# Fitting a nanobody to an XRE family transcriptional regulator

The site on this XRE family transcriptional regulator mixes hydrophobic helix surfaces with glutamates and polar loops. A binder has to cover the greasy parts without taking water away from polar groups and leaving them unpaired.

Target: MTMMHSPPHPGEVLKELYLEPLNLTITEAAKGLQIARKTLSMLVNCHAGVSAEMALKLAKAFNTTPESWLNMQQQYSLWESERAVDTSQIRTFSWPHNENEHRA

Starting nanobody: EVQLVESGGGLVQPGGSLTLSCAASGFTISDYVSAWYRQAPGKKRELVAGILSDGRTYYADSVKGRFTISRDNAKNSVYLQMNSLRAEDTAVYYCAAFIPTAGSSGSGGPYWGQGTLVTVSS

Computed backbone of the complex, before any changes:
């Protein structure tokens, strides 16, 4: 049986696929991003997530889109929460009958 | 539809070689930063190698000098050449594509493949 893969934290991606290949230190990158070094260090060490504000800054700095950084954060957060959150007792609500689907 | 499909995994003896392939459909792989990740049973997933849209490469220290990532734009594919394989390289290997760097109009991702198993056994 193959092991289920887990998505990387966006901070890991930032460190390994952007900062390191571009030879940017945390200090240099934080200066270019106009954020505190501690703020960037928290993200790179996976102790903080990507906010919308951070996503905008990363997208400008690395010529990407803010949606891509937020998508990575969403994938990580859902994977992490699925390991911690028990949904077996959550009630599934029924939606009203939709007459328009039958007329199509 | 967007899809990444890995192939080339299998059973190999220590010291042996394998080439993993990752075929992309529904998007242009060269617009993206691409990577290989691996996850062994009971262990955290780790980055193995990456290739930027401009061709720059990155390797985890554990594979430097043994593994080579490459891209064939005509085949819309990324490859991982694995040489001098060791038991600790045993894992499911995943291909990934992250959103593109400068000069691209792409906006989707990250995209992941389903994984291909590599077993290195003496």
């Amino acid at each position: 049986m193959t092991m289920m893969h887990s998505p990387p934290h966006p901070g890991e991606v930032l460190k390994e696929l952007y900062l390191e290949p571009l030879n940017l230190t945390i200090t240099e990158a934080a200066k270019g991003l106009q954020i505190a070094r501690k703020t960037l260090s928290m993200l790179v060490n996976c102790h903080a997530g990507v906010s919308a504000e951070m996503a905008l800054k990363l997208a400008k700095a690395f010529n990407t889109t803010p949606e891509s950084w937020l998508n990575m954060q969403q994938q990580y957060s859902l994977w992490e929460s699925e390991r911690a959150v028990d949904t077996s007792q959550i009630r599934t609500f029924s939606w009203p009958h939709n007459e328009n689907e039958h007329r199509a | 539809e967007v899809q990444l499909v890995e192939s080339g995994g299998g059973l190999v003896q220590p010291g042996g070689s394998l080439t993993l392939s990752c075929a992309a459909s529904g998007f242009t792989i060269s617009d993206y930063v691409s990577a290989w990740y691996r996850q062994a049973p009971g262990k955290k997933r780790e980055l193995v190698a990456g290739i930027l849209s401009d061709g720059r490469t990155y390797y985890a220290d554990s594979v430097k000098g043994r593994f080579t990532i490459s891209r064939d734009n005509a085949k819309n594919s990324v490859y991982l050449q694995m040489n001098s394989l060791r038991a600790e390289d045993t894992a499911v290997y995943y291909c990934a594509a992250f959103i593109p760097t400068a000069g691209s109009s792409g906006s989707g991702g990250p995209y992941w493949g389903q994984g291909t198993l590599v077993t290195v056994s003496s």

All structures and outcomes here are computed predictions, untested by experiment. Numbering is sequential along each chain, not by an antibody scheme. Each variant is compared with the parent, meaning the best design so far, and its swaps carry forward only if it improves on that parent.

## F to L at position 98, T to P at position 101

This double swap in CDR3 seems to do nothing for predicted binding. F98 rests against target P8, V13, L17 and M72, whereas leucine only grazes V13 and L17. Position 101 stays peripheral. Binder I99 picks up target Y18, W69 and M72, which may compensate.

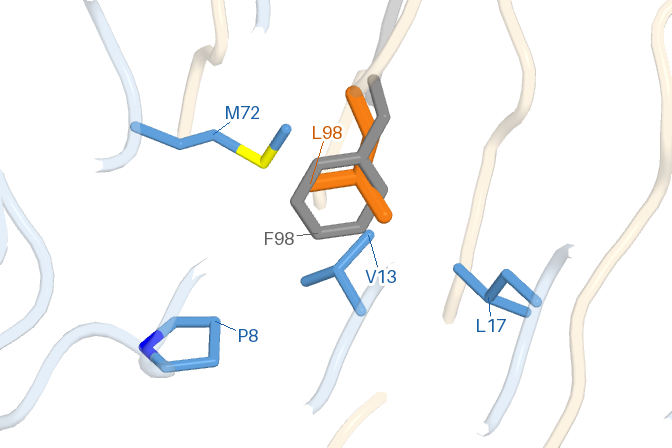
F to L at position 98 near target P8, V13, L17 and M72, with the old side chain gray, the new orange and the target blue. These views use one predicted model apiece and draw its polar contacts as dashes; the text counts only contacts that most of the models share.

## Y to N at position 58

Y to N in CDR2, compared with the parent, produces tighter predicted binding. Both residues touch target P21 and hydrogen-bond to E20, but asparagine trades packing against E16 for a hydrogen bond to its backbone. A short amide plausibly fits these two acceptors better. N58 carries forward.

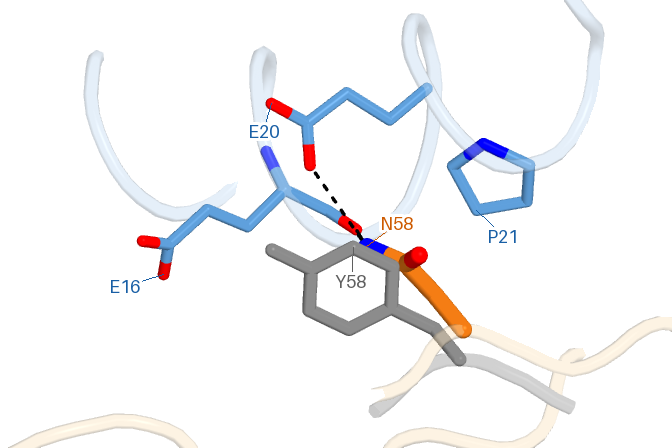
Y to N at position 58, with target E16, E20 and P21.

## A to E at position 102

With glutamate here, modelled binding is unaffected. Alanine only brushes target T65, and glutamate finds no lasting partner, so its charge apparently goes unused.

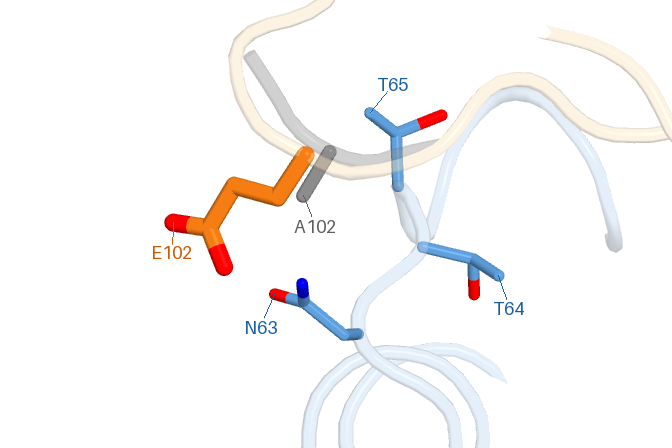
A to E at position 102, with target N63, T64 and T65.

## G to L at position 108

Predicted affinity following this CDR3 swap turns out about the same. A glancing contact with target N71 gives way to one with S68, probably burying too little leucine to matter.

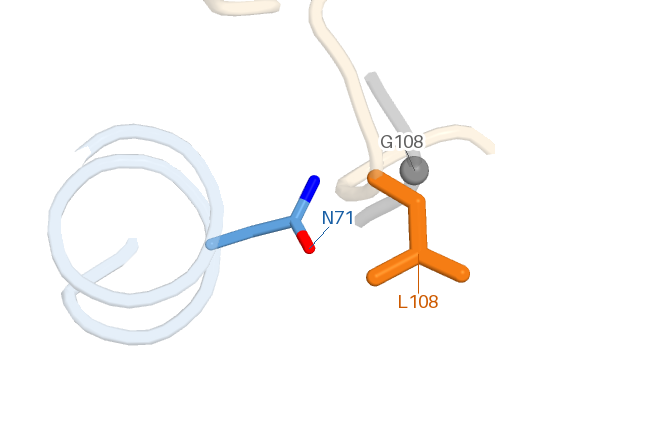
G to L at position 108, with target N71.

## A to T at position 102

The A to T swap seems to help predicted binding, and T102 joins the parent. Threonine makes no stable target contact, so local contacts don't explain the gain. It may be indirect: binder G109 and P110 engage target N71, and binder W112 hydrogen-bonds to target Q75.

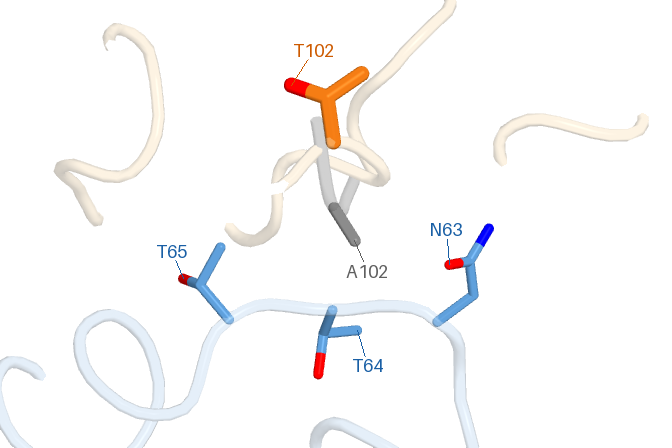
A to T at position 102, with target N63, T64 and T65.

## L to D at position 52, G to R at position 108

This pair produces far looser predicted binding than the parent, and the nanobody cannot be placed reliably. L52 covers target P21 and L22 in the parent, while G108 skims target S68. Putting a carboxylate against that hydrophobic patch is a plausible cause, but neither swap is tested alone.

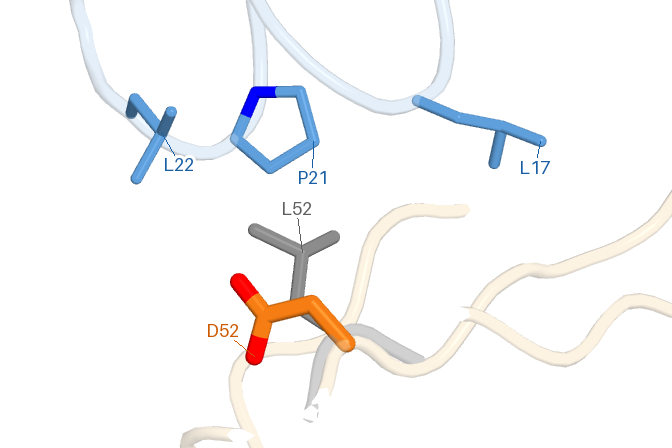
L to D at position 52, laid onto the parent's pose, with target L17, P21 and L22.

## I to L at position 99, G to R at position 109

As for these two, computed binding is essentially unaffected. Leucine keeps isoleucine's hydrophobic partners, target Y18, W69 and M72. R109 leans on target N71 where glycine makes a backbone hydrogen bond, possibly an even trade.

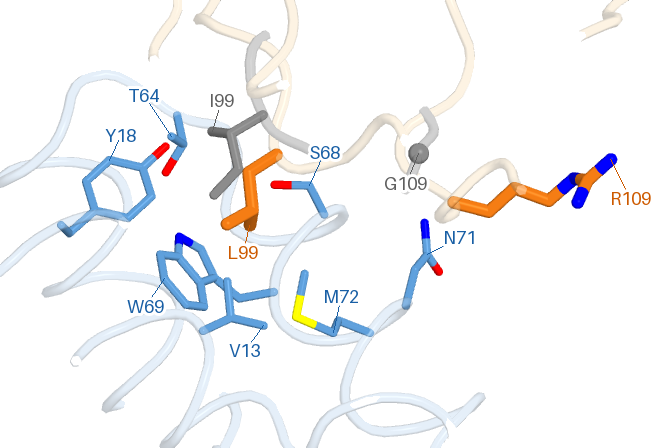
I to L at position 99 and G to R at position 109, with target Y18, W69, N71 and M72.

## V to T at position 33, P to I at position 100, T to R at position 102

Predicted affinity turns out higher, and all three swaps are kept. In CDR1, valine's packing against target L17 and Y18 becomes a threonine hydrogen bond to Y18. Positions 100 and 102, previously hardly engaged, now grip the target: I100 makes backbone hydrogen bonds with T65 and S68, and R102 pairs its backbone with that of N63. Replacing proline frees a backbone NH, which may favor this pairing, though the credit cannot be divided.

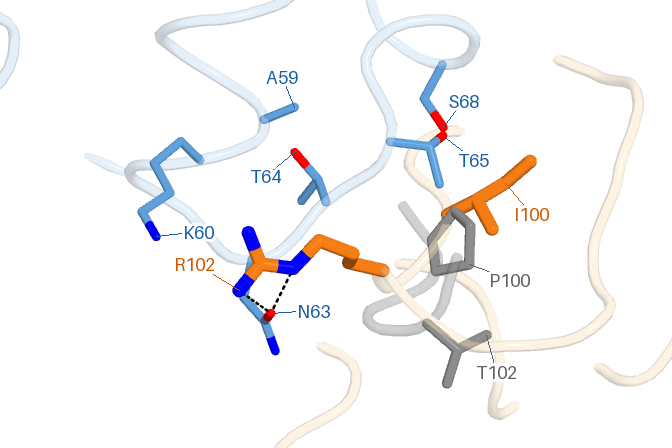
P to I at position 100 and T to R at position 102, with target K60, N63, T65 and S68.

## T to Y at position 33, N to Y at position 58

The two tyrosines seem to hurt predicted binding badly, leaving no trustworthy bound arrangement. They replace small residues that hydrogen-bond to target Y18, E16 and E20. Since the starting design accommodates Y58, crowding at position 33 is a reasonable but unproven suspect.

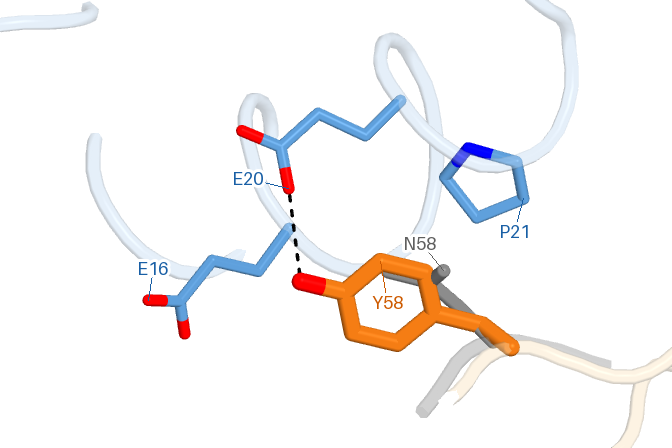
N to Y at position 58, with target E16, E20 and P21.

## I to G at position 99, G to D at position 108

Together these produce tighter modelled binding and give a new parent. Glycine gives up isoleucine's packing against target Y18, W69 and M72, while D108, replacing a barely engaged glycine, hydrogen-bonds to target T65 despite the like charge of nearby E67. The new bond or extra loop flexibility might outweigh the lost packing.

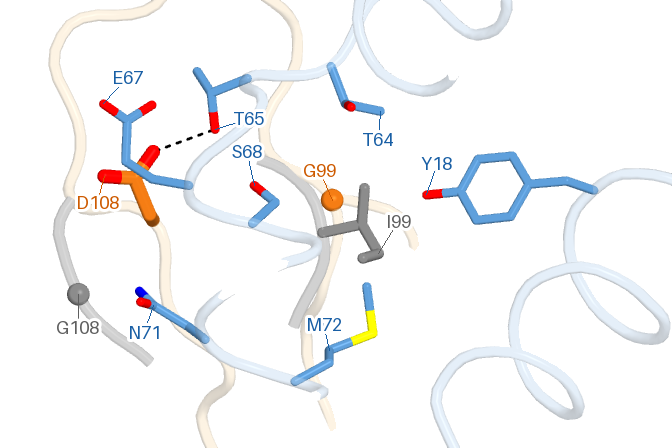
I to G at position 99 and G to D at position 108, with target Y18, T65, E67 and M72.

## R to S at position 102, D to H at position 108

Here, predicted binding is largely unaffected. S102 retains the backbone pairing with target N63, and H108 retains the hydrogen bond to target T65. Removing like charges near target K60 and E67 brings no evident net benefit.

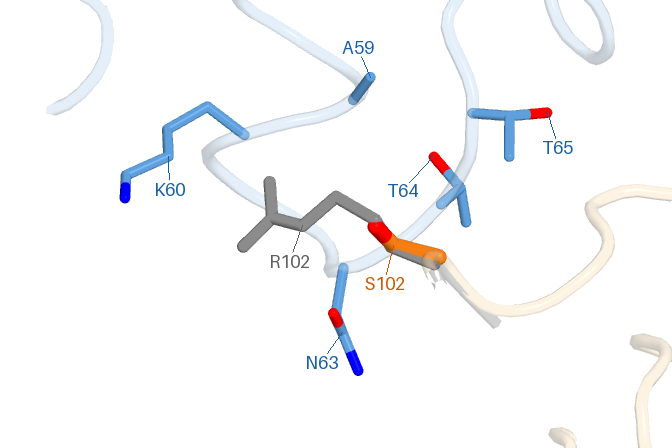
R to S at position 102, with target A59, K60, N63 and T64.

## N to I at position 58

Computed affinity following N to I turns out lower. Isoleucine contacts target L17 and P21 but cannot reproduce the amide's hydrogen bonds to E16 and E20. Hydrophobic contact appears to be a poor substitute.

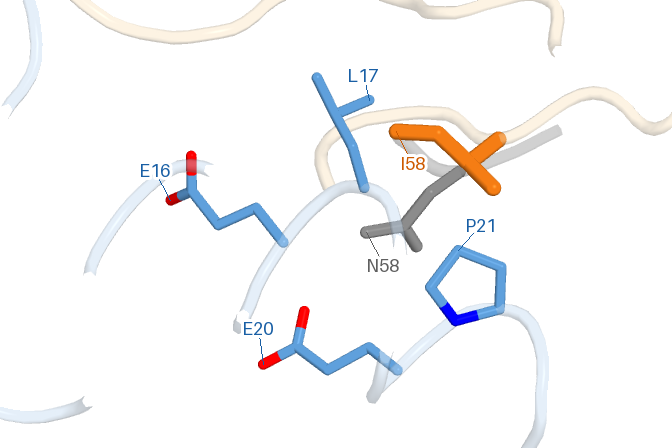
N to I at position 58, with target E16, L17, E20 and P21.

## T to Y at position 57

The T to Y swap seems to do nothing in the prediction. Either residue only grazes target P21, suggesting that this side chain lies outside the working interface.

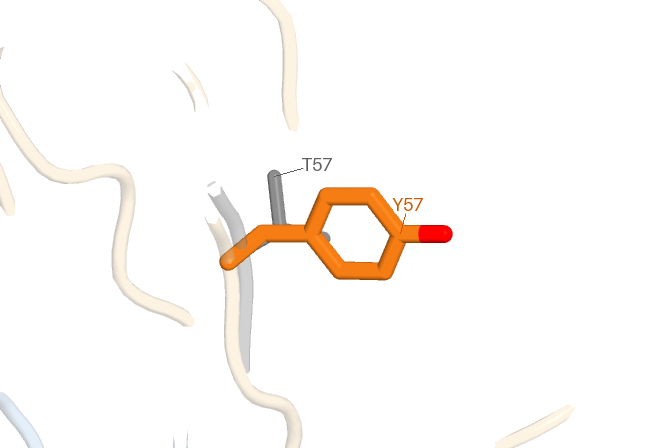
T to Y at position 57, with no target residue near enough to draw.

## A to L at position 35, N to R at position 58

Against the parent, this variant produces much looser predicted binding. R58 keeps the bond to target E16's backbone and forms a salt bridge with E20. L35 presses on target L17, which alanine barely reaches, while binder T33 and F98 lose their hold on it. Added bulk at either position may disrupt the fit, and a salt bridge does not rescue it.

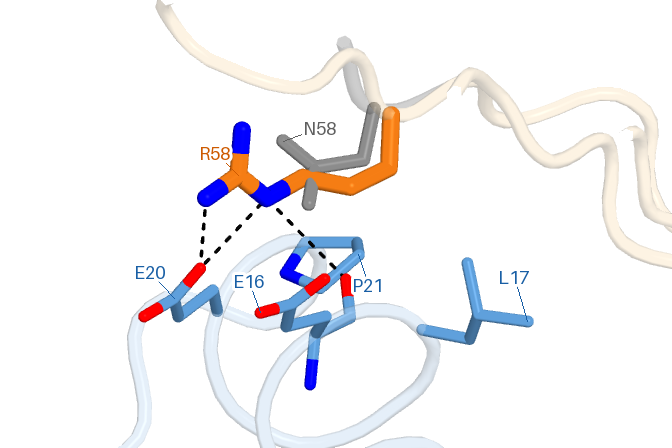
N to R at position 58, with target E16, L17, E20 and P21.

## R to S at position 102

With this swap alone, expected binding is about unchanged. Serine loses arginine's contacts with target A59 and K60 but keeps the backbone bond to N63, suggesting that the long side chain is dispensable.

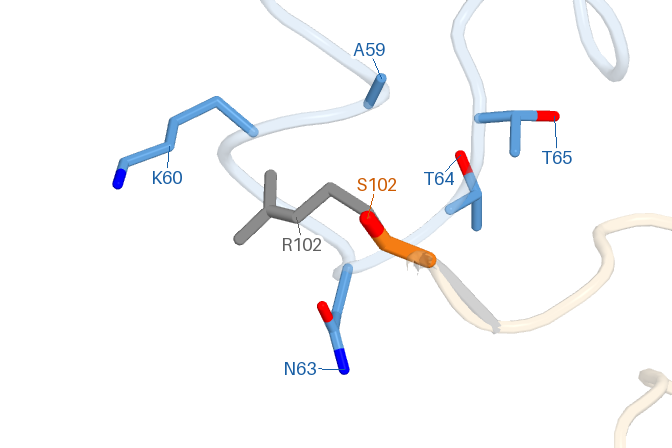
R to S at position 102, with target A59, K60, N63 and T64.

## L to Y at position 52

Modelled affinity after L to Y turns out lower. Leucine sits against target P21, whereas tyrosine contacts L17 and hydrogen-bonds to its backbone. The ring may unsettle its neighbors: binder N58 loses its bond to target E20, and binder T33 and R56 lose target L17 and L22, respectively.

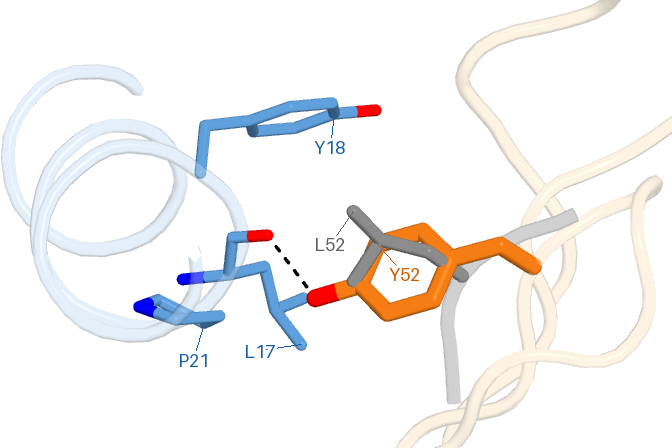
L to Y at position 52, with target L17, Y18 and P21.

## D to N at position 108

The D to N swap seems to leave predicted binding where it is. Both residues hydrogen-bond to target T65 and lie against E67, so the charge appears to matter little.

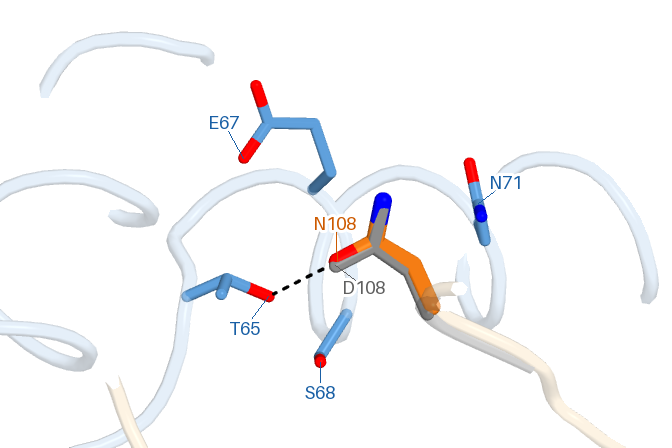
D to N at position 108, with target T65, E67, S68 and N71.

## G to V at position 99, T to L at position 101, R to A at position 102

These three produce looser computed binding than the parent. Valine restores the packing against target Y18, W69 and M72 that glycine lacks, position 101 remains marginal, and A102 keeps the backbone bond to target N63 while losing A59 and K60. Serine loses those too without penalty, so the contacts don't explain the drop.

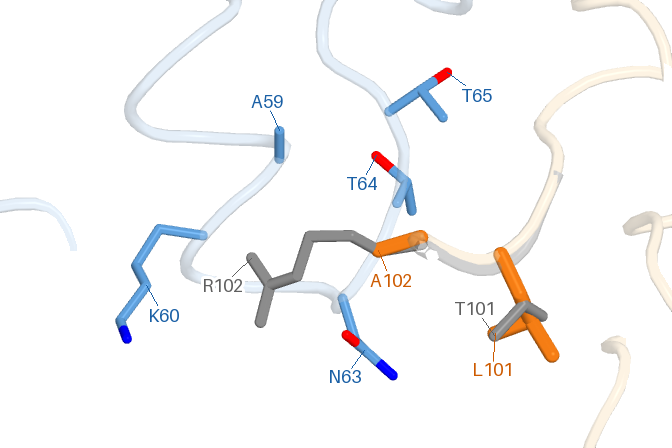
R to A at position 102 and T to L at position 101, with target K60, N63, T64 and T65.

## G to Y at position 50, T to N at position 57, N to L at position 58

With these CDR2 swaps, predicted binding suffers heavily. Y50 pushes against target L17 and P21 where glycine makes almost no contact, N57 has no steady partner, and L58 forfeits the bonds to target E16 and E20. Binder T33 also loses target L17 and Y18. Crowding and lost hydrogen bonds may both contribute.

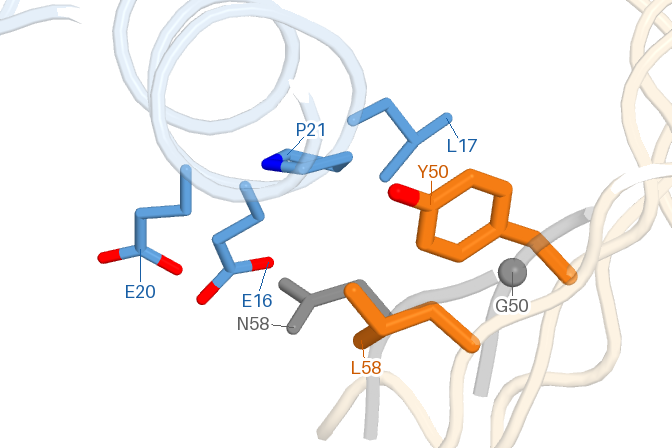
N to L at position 58 and G to Y at position 50, with target E16, L17, E20 and P21.

## What this target wants from a binder

The best design carries T33, N58, G99, I100, R102 and D108, and is predicted to bind far better than the starting nanobody.

Final sequence: EVQLVESGGGLVQPGGSLTLSCAASGFTISDYTSAWYRQAPGKKRELVAGILSDGRTNYADSVKGRFTISRDNAKNSVYLQMNSLRAEDTAVYYCAAFGITRGSSGSDGPYWGQGTLVTVSS

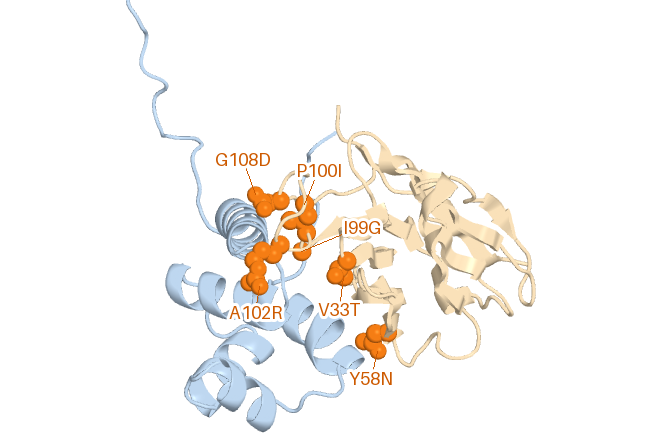
The final complex, with the target pale blue, the binder pale orange and side chains that differ from the start as orange spheres.

The predictions favor hydrophobic cover with compact polar residues alongside. Binder L47 and F98 cover target L17, binder L52 meets target P21, and framework Y37 and W112 rest on target P8. Asparagine is the best residue tried at position 58, bridging target E16's backbone and E20, while binder T33 offers a hydroxyl to target Y18.

In CDR3, they favor backbone hydrogen bonds from positions 100 and 102 to target T65 and N63. Arginine and serine both serve at 102. Glycine at 99 does well alongside a residue at 108 that can hydrogen-bond to target T65, whether D, N or H.

They disfavor hydrophobic residues at 58 and tyrosine at 52. Aspartate at 52 and bulk at 33, 35 or 50 also deserve caution, although each appears only in combination with other swaps. Extra packing often comes with a poorer prediction here, so check what a larger side chain displaces.